Designing a minibinder against a bacterial peroxiredoxin

The site on this bacterial thioredoxin-dependent peroxiredoxin poses a mixed chemical problem. Small helical residues and exposed backbone lie among loops bearing both arginines and hydrophobic side chains, so a binder has to cover nonpolar surface without stranding charges or hydrogen-bonding groups.

The target sequence is: MLVSIGDKAADFFLPTQDKGEGTLKALQGKWVLLYFYPRDHTVGCTAEAKNFNDLQAAFKALDVVIIGVSTDDTASHERFKKKHALTFALIADVDSHICKQYGVWVEKSFLGKKYMGIQRSTFLIDKEGSIAFIWPKVRVSKHAEEVLAKIKAMV

We start from a 92-residue minibinder: MYLYLVLEVPANIDEDILYDAYDFLDDLLEQKEAGKYEFEKIRVSKRKIRYRFKKPASEKIRKILEEVKELFEKYLKEKNIPIKISIEERNQ

Folding the sequences together gives this model.
């Protein structure tokens, strides 16, 4: 599935900790930084998460909510967050449903074998719930700073 | 005695190339480790990562690490990445 700038962002349930958190749609009124990463605990994915976490105060000052998505389960996410002191939400898309809706569930090749996985991508969702910008093929180095700069140019 | 997979990285390597290489190795270990063995990453820096299997050294673990090393070396050669990988055996 292809997602384009200007499209309404596909809705999904957010993690709740008995505080009444709802869906992505309920975050309208704030910018949403929705990023997709291949899996918890790898060196690249850890660096990406820590880079976003290090800039969280700057994102919050711009009314930006950071949400990470992978196909790891909730238990893995909780260990990942605890180990690296990550404070933003991580969505356990175990059945790859959200990934498919955002067009980031792609065929990969590993040692001649094909498998499905997440293409590292970032979506910027505006306060009206529409896709404002897309990084379809993310390189981790300097990405968090690049996203912050993009948002600053848009607000 | 415990077996380690050790990566040594040159000081000037592009950070994204390095992250891609680490992710490839993590995927190799996962593929070869599917449900049988646990490992931990120890002393991670820009220049050195050590992967330690939590169970003591054995012929099975050594064979897994030798296969991982061989496949990773093929990847490094194909991509012209100057990372060195070795297998070490240590008391802890």
């Amino acid at each position: 599935m292809l997602v384009s700038i200007g499209d309404k962002a596909a809705d999904f349930f957010l993690p709740t900790q008995d505080k009444g958190e709802g869906t992505l749609k309920a975050l309208q009124g704030k910018w949403v930084l929705l990023y997709f990463y291949p899996r918890d605990h790898t060196v690249g994915c850890t660096a990406e998460a820590k880079n976003f976490n290090d800039l969280q105060a700057a994102f919050k000052a711009l009314d930006v909510v950071i949400i990470g998505v992978s196909t790891d389960d909730t238990a893995s996410h909780e260990r990942f967050k605890k180990k690296h002191a990550l404070t933003f939400a991580l969505i356990a898309d175990v059945d790859s449903h959200i990934c498919k809706q955002y067009g980031v569930w792609v065929e990969k090749s590993f040692l001649g074998k094909k498998y499905m996985g997440i293409q590292r991508s970032t979506f910027l969702i505006d306060k009206e719930g529409s896709i404002a910008f897309i990084w379809p093929k993310v390189r981790v180095s300097k990405h968090a700073e690049e996203v912050l700069a993009k948002i600053k140019a848009m607000v | 005695m415990y077996l380690y997979l050790v990566l040594e990285v040159p000081a000037n390597i592009d950070e994204d190339i390095l992250y891609d290489a680490y992710d490839f190795l993590d995927d190799l270990l996962e593929q070869k480790e599917a449900g049988k063995y646990e490992f931990e990453k120890i002393r991670v820096s820009k220049r050195k990562i050590r992967y330690r299997f939590k169970k003591p050294a054995s012929e099975k673990i050594r064979k897994i690490l030798e296969e991982v090393k061989e496949l990773f070396e093929k990847y490094l050669k194909e991509k012209n990445i100057p990372i060195k990988i070795s297998i070490e055996e240590r008391n802890q």

All structures here are computed, and each mutation's effect is inferred from the modelled interface rather than measured. Mutations always refer to the binder.

Round 1. D27P replaces an aspartate in the binder's first helix that rests against the target's Phe110. The variant should bind less tightly than the starting design. It has no reliable placement on the target, plausibly because proline disturbs the helix carrying most of the interface.

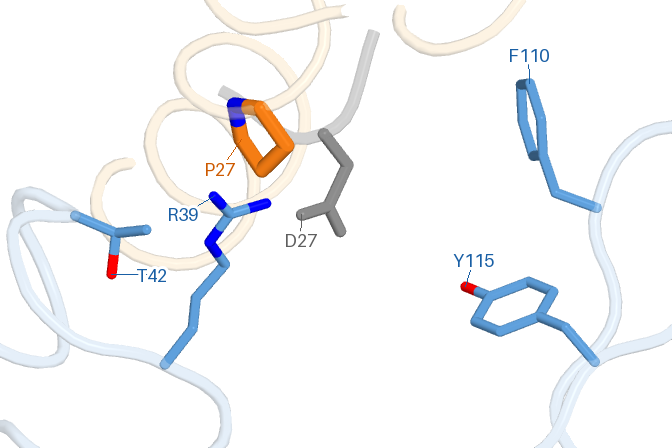
D27P is shown with the old side chain in gray, the new one in orange, and target residues Arg39, Thr42, Phe110 and Tyr115 in blue. Only one of the repeated predictions is pictured each time, with dashes for its possible hydrogen bonds; the text counts only contacts that most of the models share.

Round 2. Q31F changes a glutamine one turn along, also touching the target's Phe110. Compared with the start, the predicted outcome is a wash. The new ring reaches target Phe110 and Leu111, but binder Phe24 loses Leu111, so packing may simply be redistributed.

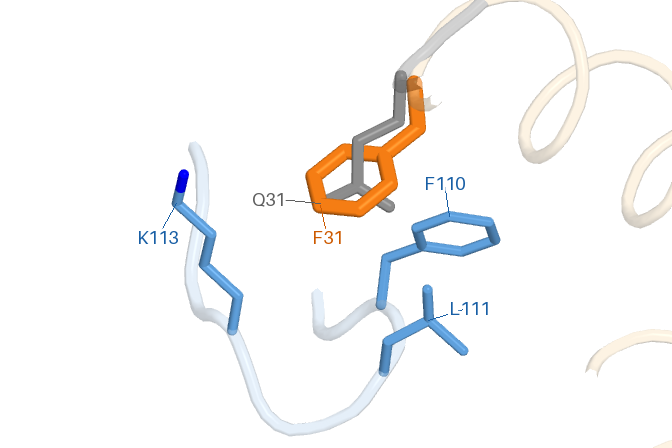
Q31F is shown with target Phe110, Leu111 and Lys113.

Round 3. D16H alters a first-helix aspartate that forms a salt bridge with target Arg139 and hydrogen bonds to the backbone of Val140 and Ser141. Predicted binding is lower than for the start. No dependable complex emerges; perhaps a bulky, mostly neutral ring cannot reproduce that polar arrangement.

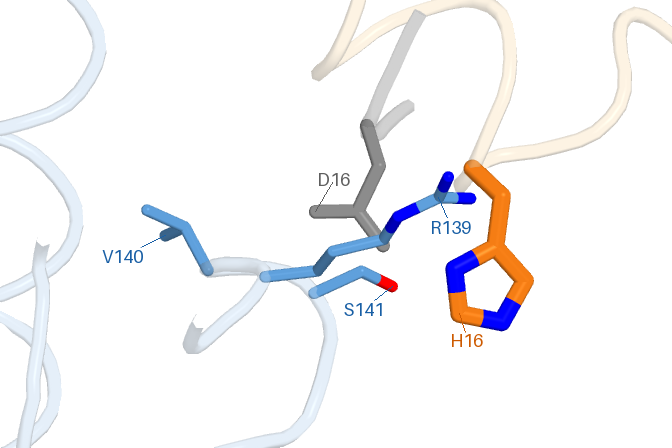
D16H appears beside target Arg139, Val140 and Ser141.

Round 4. K41Y replaces a second-strand lysine that touches target Val43 and hydrogen-bonds to the backbone of target His41. This variant should bind more tightly than the start, and it becomes the working design. Tyrosine lies across the target's His41, Thr42 and Val43 and hydrogen-bonds to Thr46, suggesting that a ring covers this patch better than a flexible cation. Elsewhere, binder Asp20 takes over the salt bridge to target Arg139 from Asp14 and Asp16.

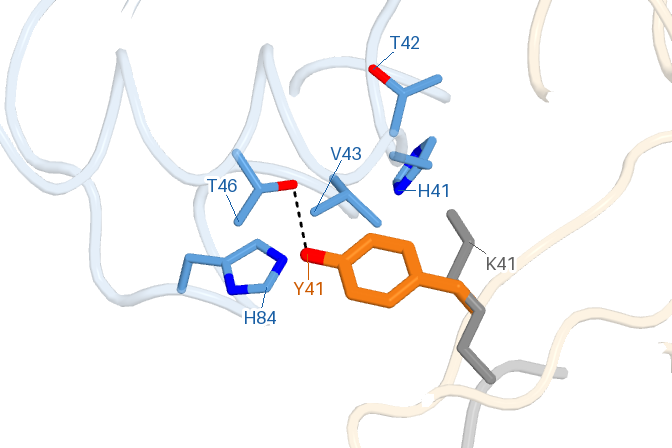
K41Y is shown with target His41, Thr42, Val43 and Thr46.

Round 5. Y41I swaps that ring, spanning target His41 to Val43, for a branched aliphatic group. Against the working design, the computed result is a draw, and tyrosine stays. Isoleucine keeps target Thr42 and Val43, while its backbone hydrogen-bonds to target Lys83. Nonpolar coverage may suffice in this setting.

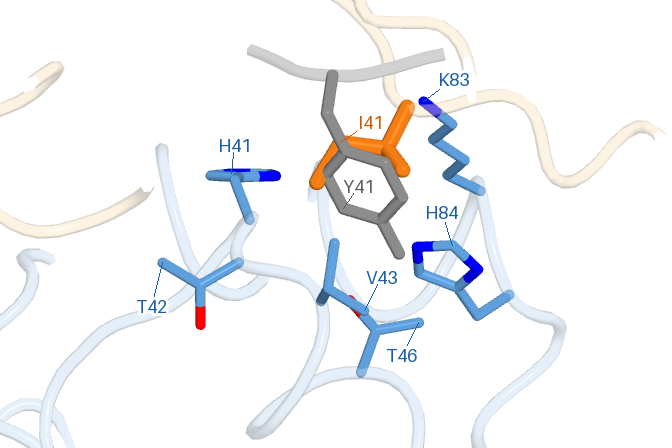
Y41I appears with target His41, Thr42, Val43 and Lys83.

Round 6. F24Y adds a hydroxyl to a first-helix ring lying against target Phe110. Predicted binding holds steady, so Phe24 remains. Tyrosine makes the same contact, and its hydroxyl apparently contributes little.

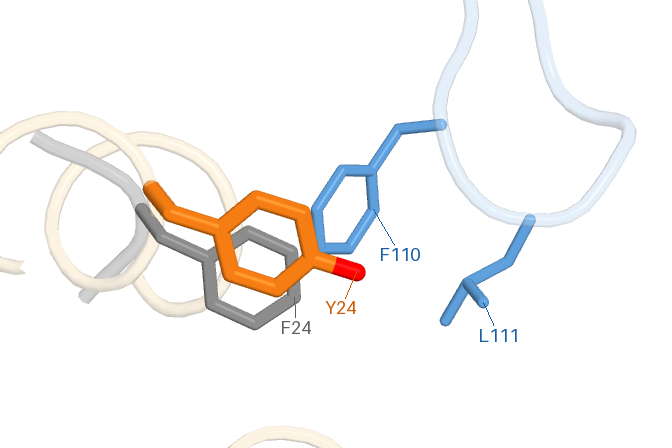
F24Y is shown beside target Phe110 and Leu111.

Round 7. D16N neutralizes the aspartate that now touches target Arg139 and hydrogen-bonds to the Ser141 backbone. The variant should bind about as well as the working design, which is retained. Asparagine preserves both interactions, suggesting that the charge is dispensable now that binder Asp20 supplies the salt bridge.

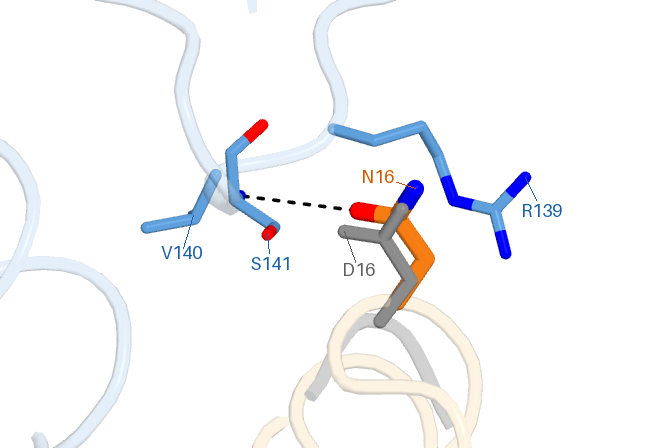
D16N appears with target Arg139, Val140 and Ser141.

Round 8. N12D puts a charge on a binder loop residue with no persistent target contact. The expected effect on binding is neutral, and Asn12 stays. Aspartate finds no lasting partner either, which probably explains the indifference.

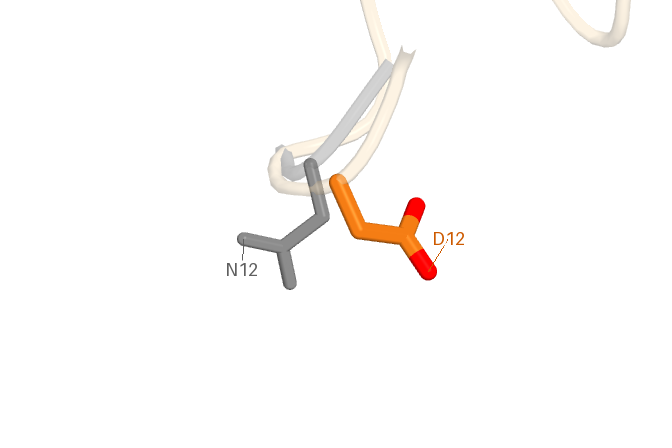
N12D is shown with no target residue near enough to draw.

Round 9. Y41Q puts an amide in place of the ring covering target His41, Thr42 and Val43. Predicted binding falls below that of the working design. The variant cannot be placed with confidence, but glutamine, like the original lysine, may be too polar and flexible for a patch that accepts tyrosine or isoleucine.

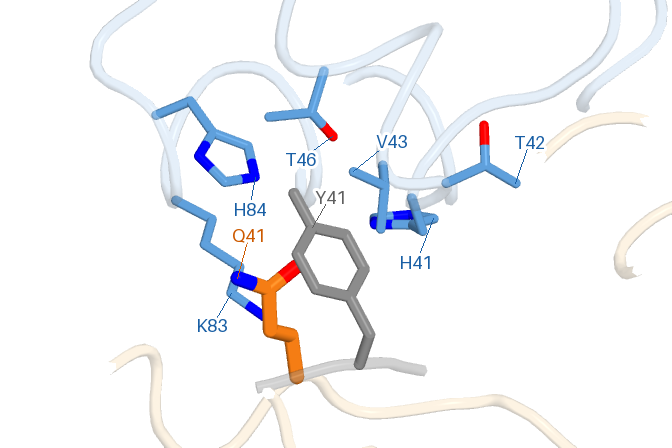
Y41Q is laid onto the earlier design's pose, beside target His41, Thr42, Val43 and Thr46.

Round 10. Y19N shrinks a first-helix tyrosine that contacts target Gly44, Ala47 and Val140. The variant should bind less tightly than the working design. Its binding geometry is uncertain, but a short amide is probably unable to cover the surface these small, nonpolar residues present.

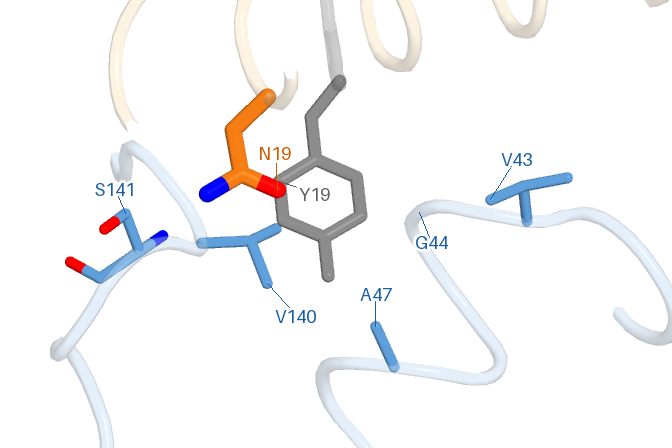
Y19N is shown with target Val43, Gly44, Ala47 and Val140.

Round 11. Y22I changes the tyrosine one turn later, which leans on target Val43. Relative to the working design, the predicted outcome is a loss. There is no trustworthy complex to inspect; isoleucine may lack the ring's reach, or its branching may fit poorly in this helix.

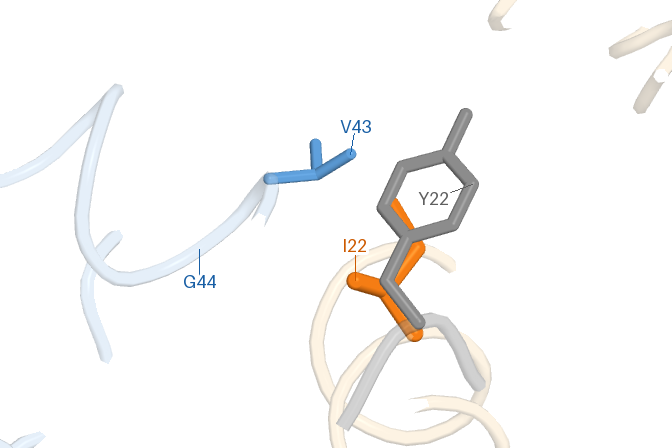
Y22I appears beside target Val43 and Gly44.

Round 12. D16Q puts a longer, neutral side chain where aspartate meets target Arg139 and the Ser141 backbone. Computed binding is level, and Asp16 is kept. Glutamine preserves those contacts and adds a hydrogen bond to the target's Val140 backbone. Contacts lost elsewhere, with target Tyr115 and Leu111, may offset this.

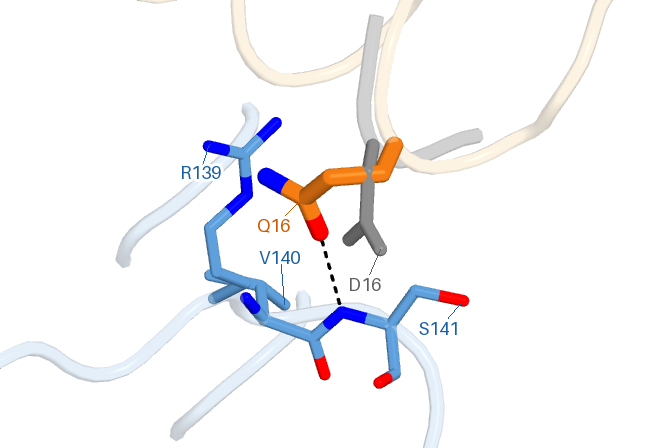
D16Q is shown with target Arg139, Val140 and Ser141.

Round 13. D26E adds a methylene to a first-helix aspartate that sits against target Thr42. The variant should bind far more tightly than the working design, and takes its place. Glutamate keeps Thr42 and hydrogen-bonds to the target's Val43 backbone, while binder Asp16 gains hydrogen bonds to target Val140 and Ser141. The extra length may let both parts of the helix seat together. The Val43 bond alone seems an incomplete explanation, since Asp26 makes it in the starting design and in round 5.

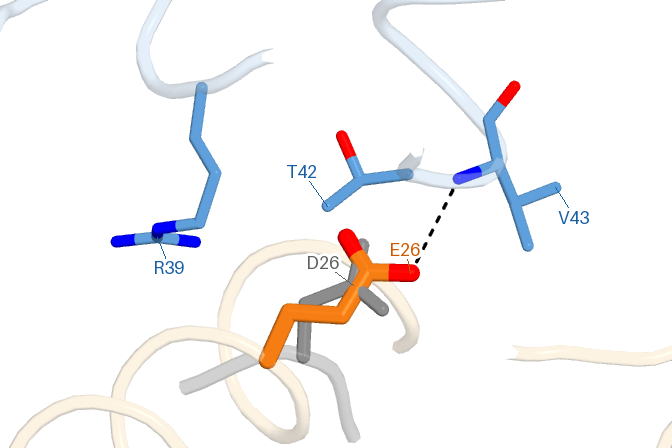
D26E appears with target Arg39, Thr42 and Val43.

Round 14. D20E similarly lengthens the first-helix aspartate paired with target Arg139. Against the new working design, the prediction is a wash, and Asp20 stays. The salt bridge persists, presumably because the flexible arginine accommodates either length.

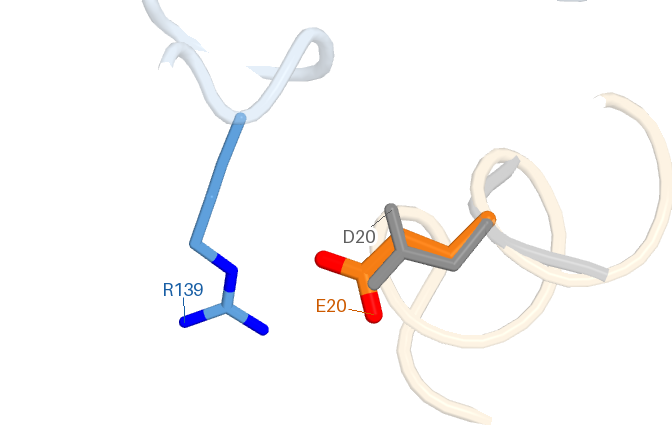
D20E is shown beside target Arg139.

Round 15. Y41I returns, now alongside Glu26, replacing the ring on target His41, Thr42 and Val43. Predicted binding is lower than for the working design. Isoleucine keeps Thr42 and Val43 but misses His41, and binder Glu38 and Phe39 lose target Arg79 and Thr42, respectively. In this background, tyrosine may also help position its neighbours.

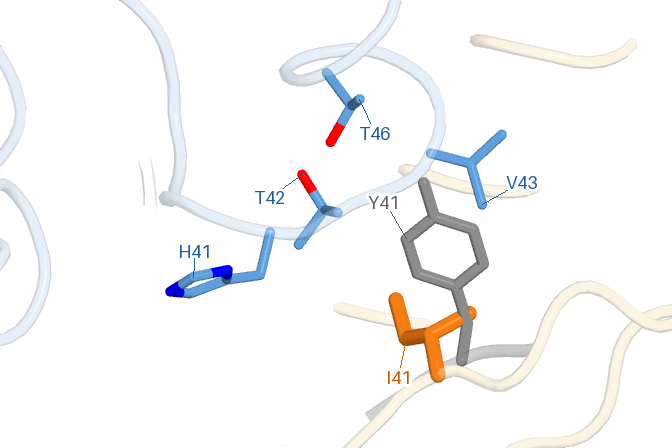
Y41I appears with target His41, Thr42, Val43 and Thr46.

Round 16. D27P now removes an aspartate that forms salt bridges with target Arg39 and Lys108 and a hydrogen bond to Tyr115. The variant should bind far less tightly than the working design. Proline touches only target Phe110. Losing that polar network, perhaps with added helix strain, is the likely cost.

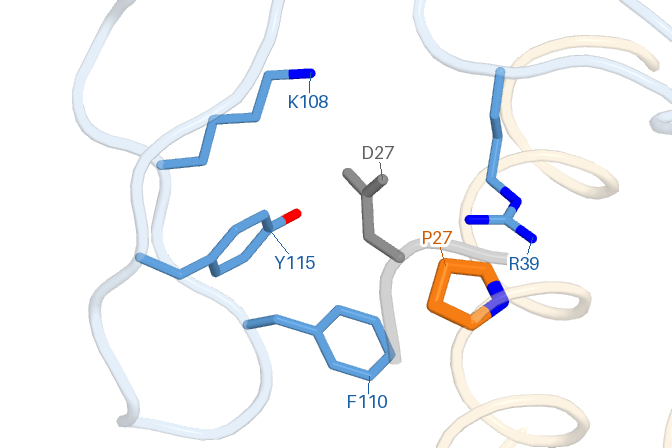
D27P is shown with target Arg39, Lys108, Phe110 and Tyr115.

Round 17. I49L reshapes a third-strand side chain that just grazes target Val43. The computed outcome is a tie with the working design, so Ile49 stays. Leucine is equally peripheral, and its shape probably matters little there.

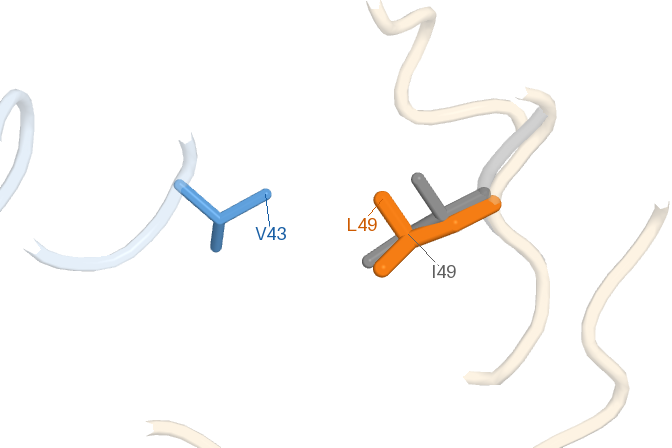
I49L appears beside target Val43.

The best design overall carries K41Y and D26E. It is predicted to bind far better than the start, through a confidently modelled interface.

Its sequence is: MYLYLVLEVPANIDEDILYDAYDFLEDLLEQKEAGKYEFEYIRVSKRKIRYRFKKPASEKIRKILEEVKELFEKYLKEKNIPIKISIEERNQ

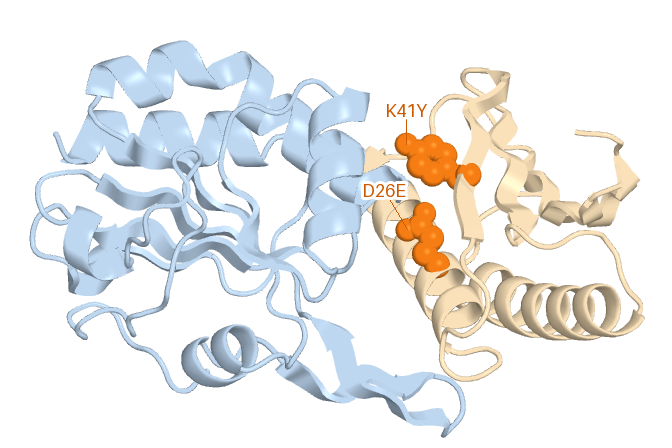
The final complex shows the target in pale blue, the binder in pale orange, and side chains that differ from the start as orange spheres.

For this target, the predictions favor an unbroken acidic helix with aromatic rings over the nonpolar patch. Binder position 26 prefers glutamate, reaching the target's Val43 backbone. Binder Asp27 engages target Arg39, Lys108 and Tyr115, and either acid at position 20 pairs with target Arg139. Binder Asp23, Glu30 and Glu38 also pair with arginines, although their contributions are untested.

Around the target's Val43, the models favor tyrosine at binder positions 19, 22 and 41. Isoleucine substitutes at 41 only before Glu26 arrives, so a tolerated mutation needs rechecking as a design changes. Position 24 accepts phenylalanine or tyrosine against target Phe110, and with Tyr41 present, position 16 accepts aspartate or an amide for bonding to the target's backbone. The predictions argue against proline at 27, asparagine at 19, isoleucine at 22, lysine or glutamine at 41 and, at least in the starting design, histidine at 16.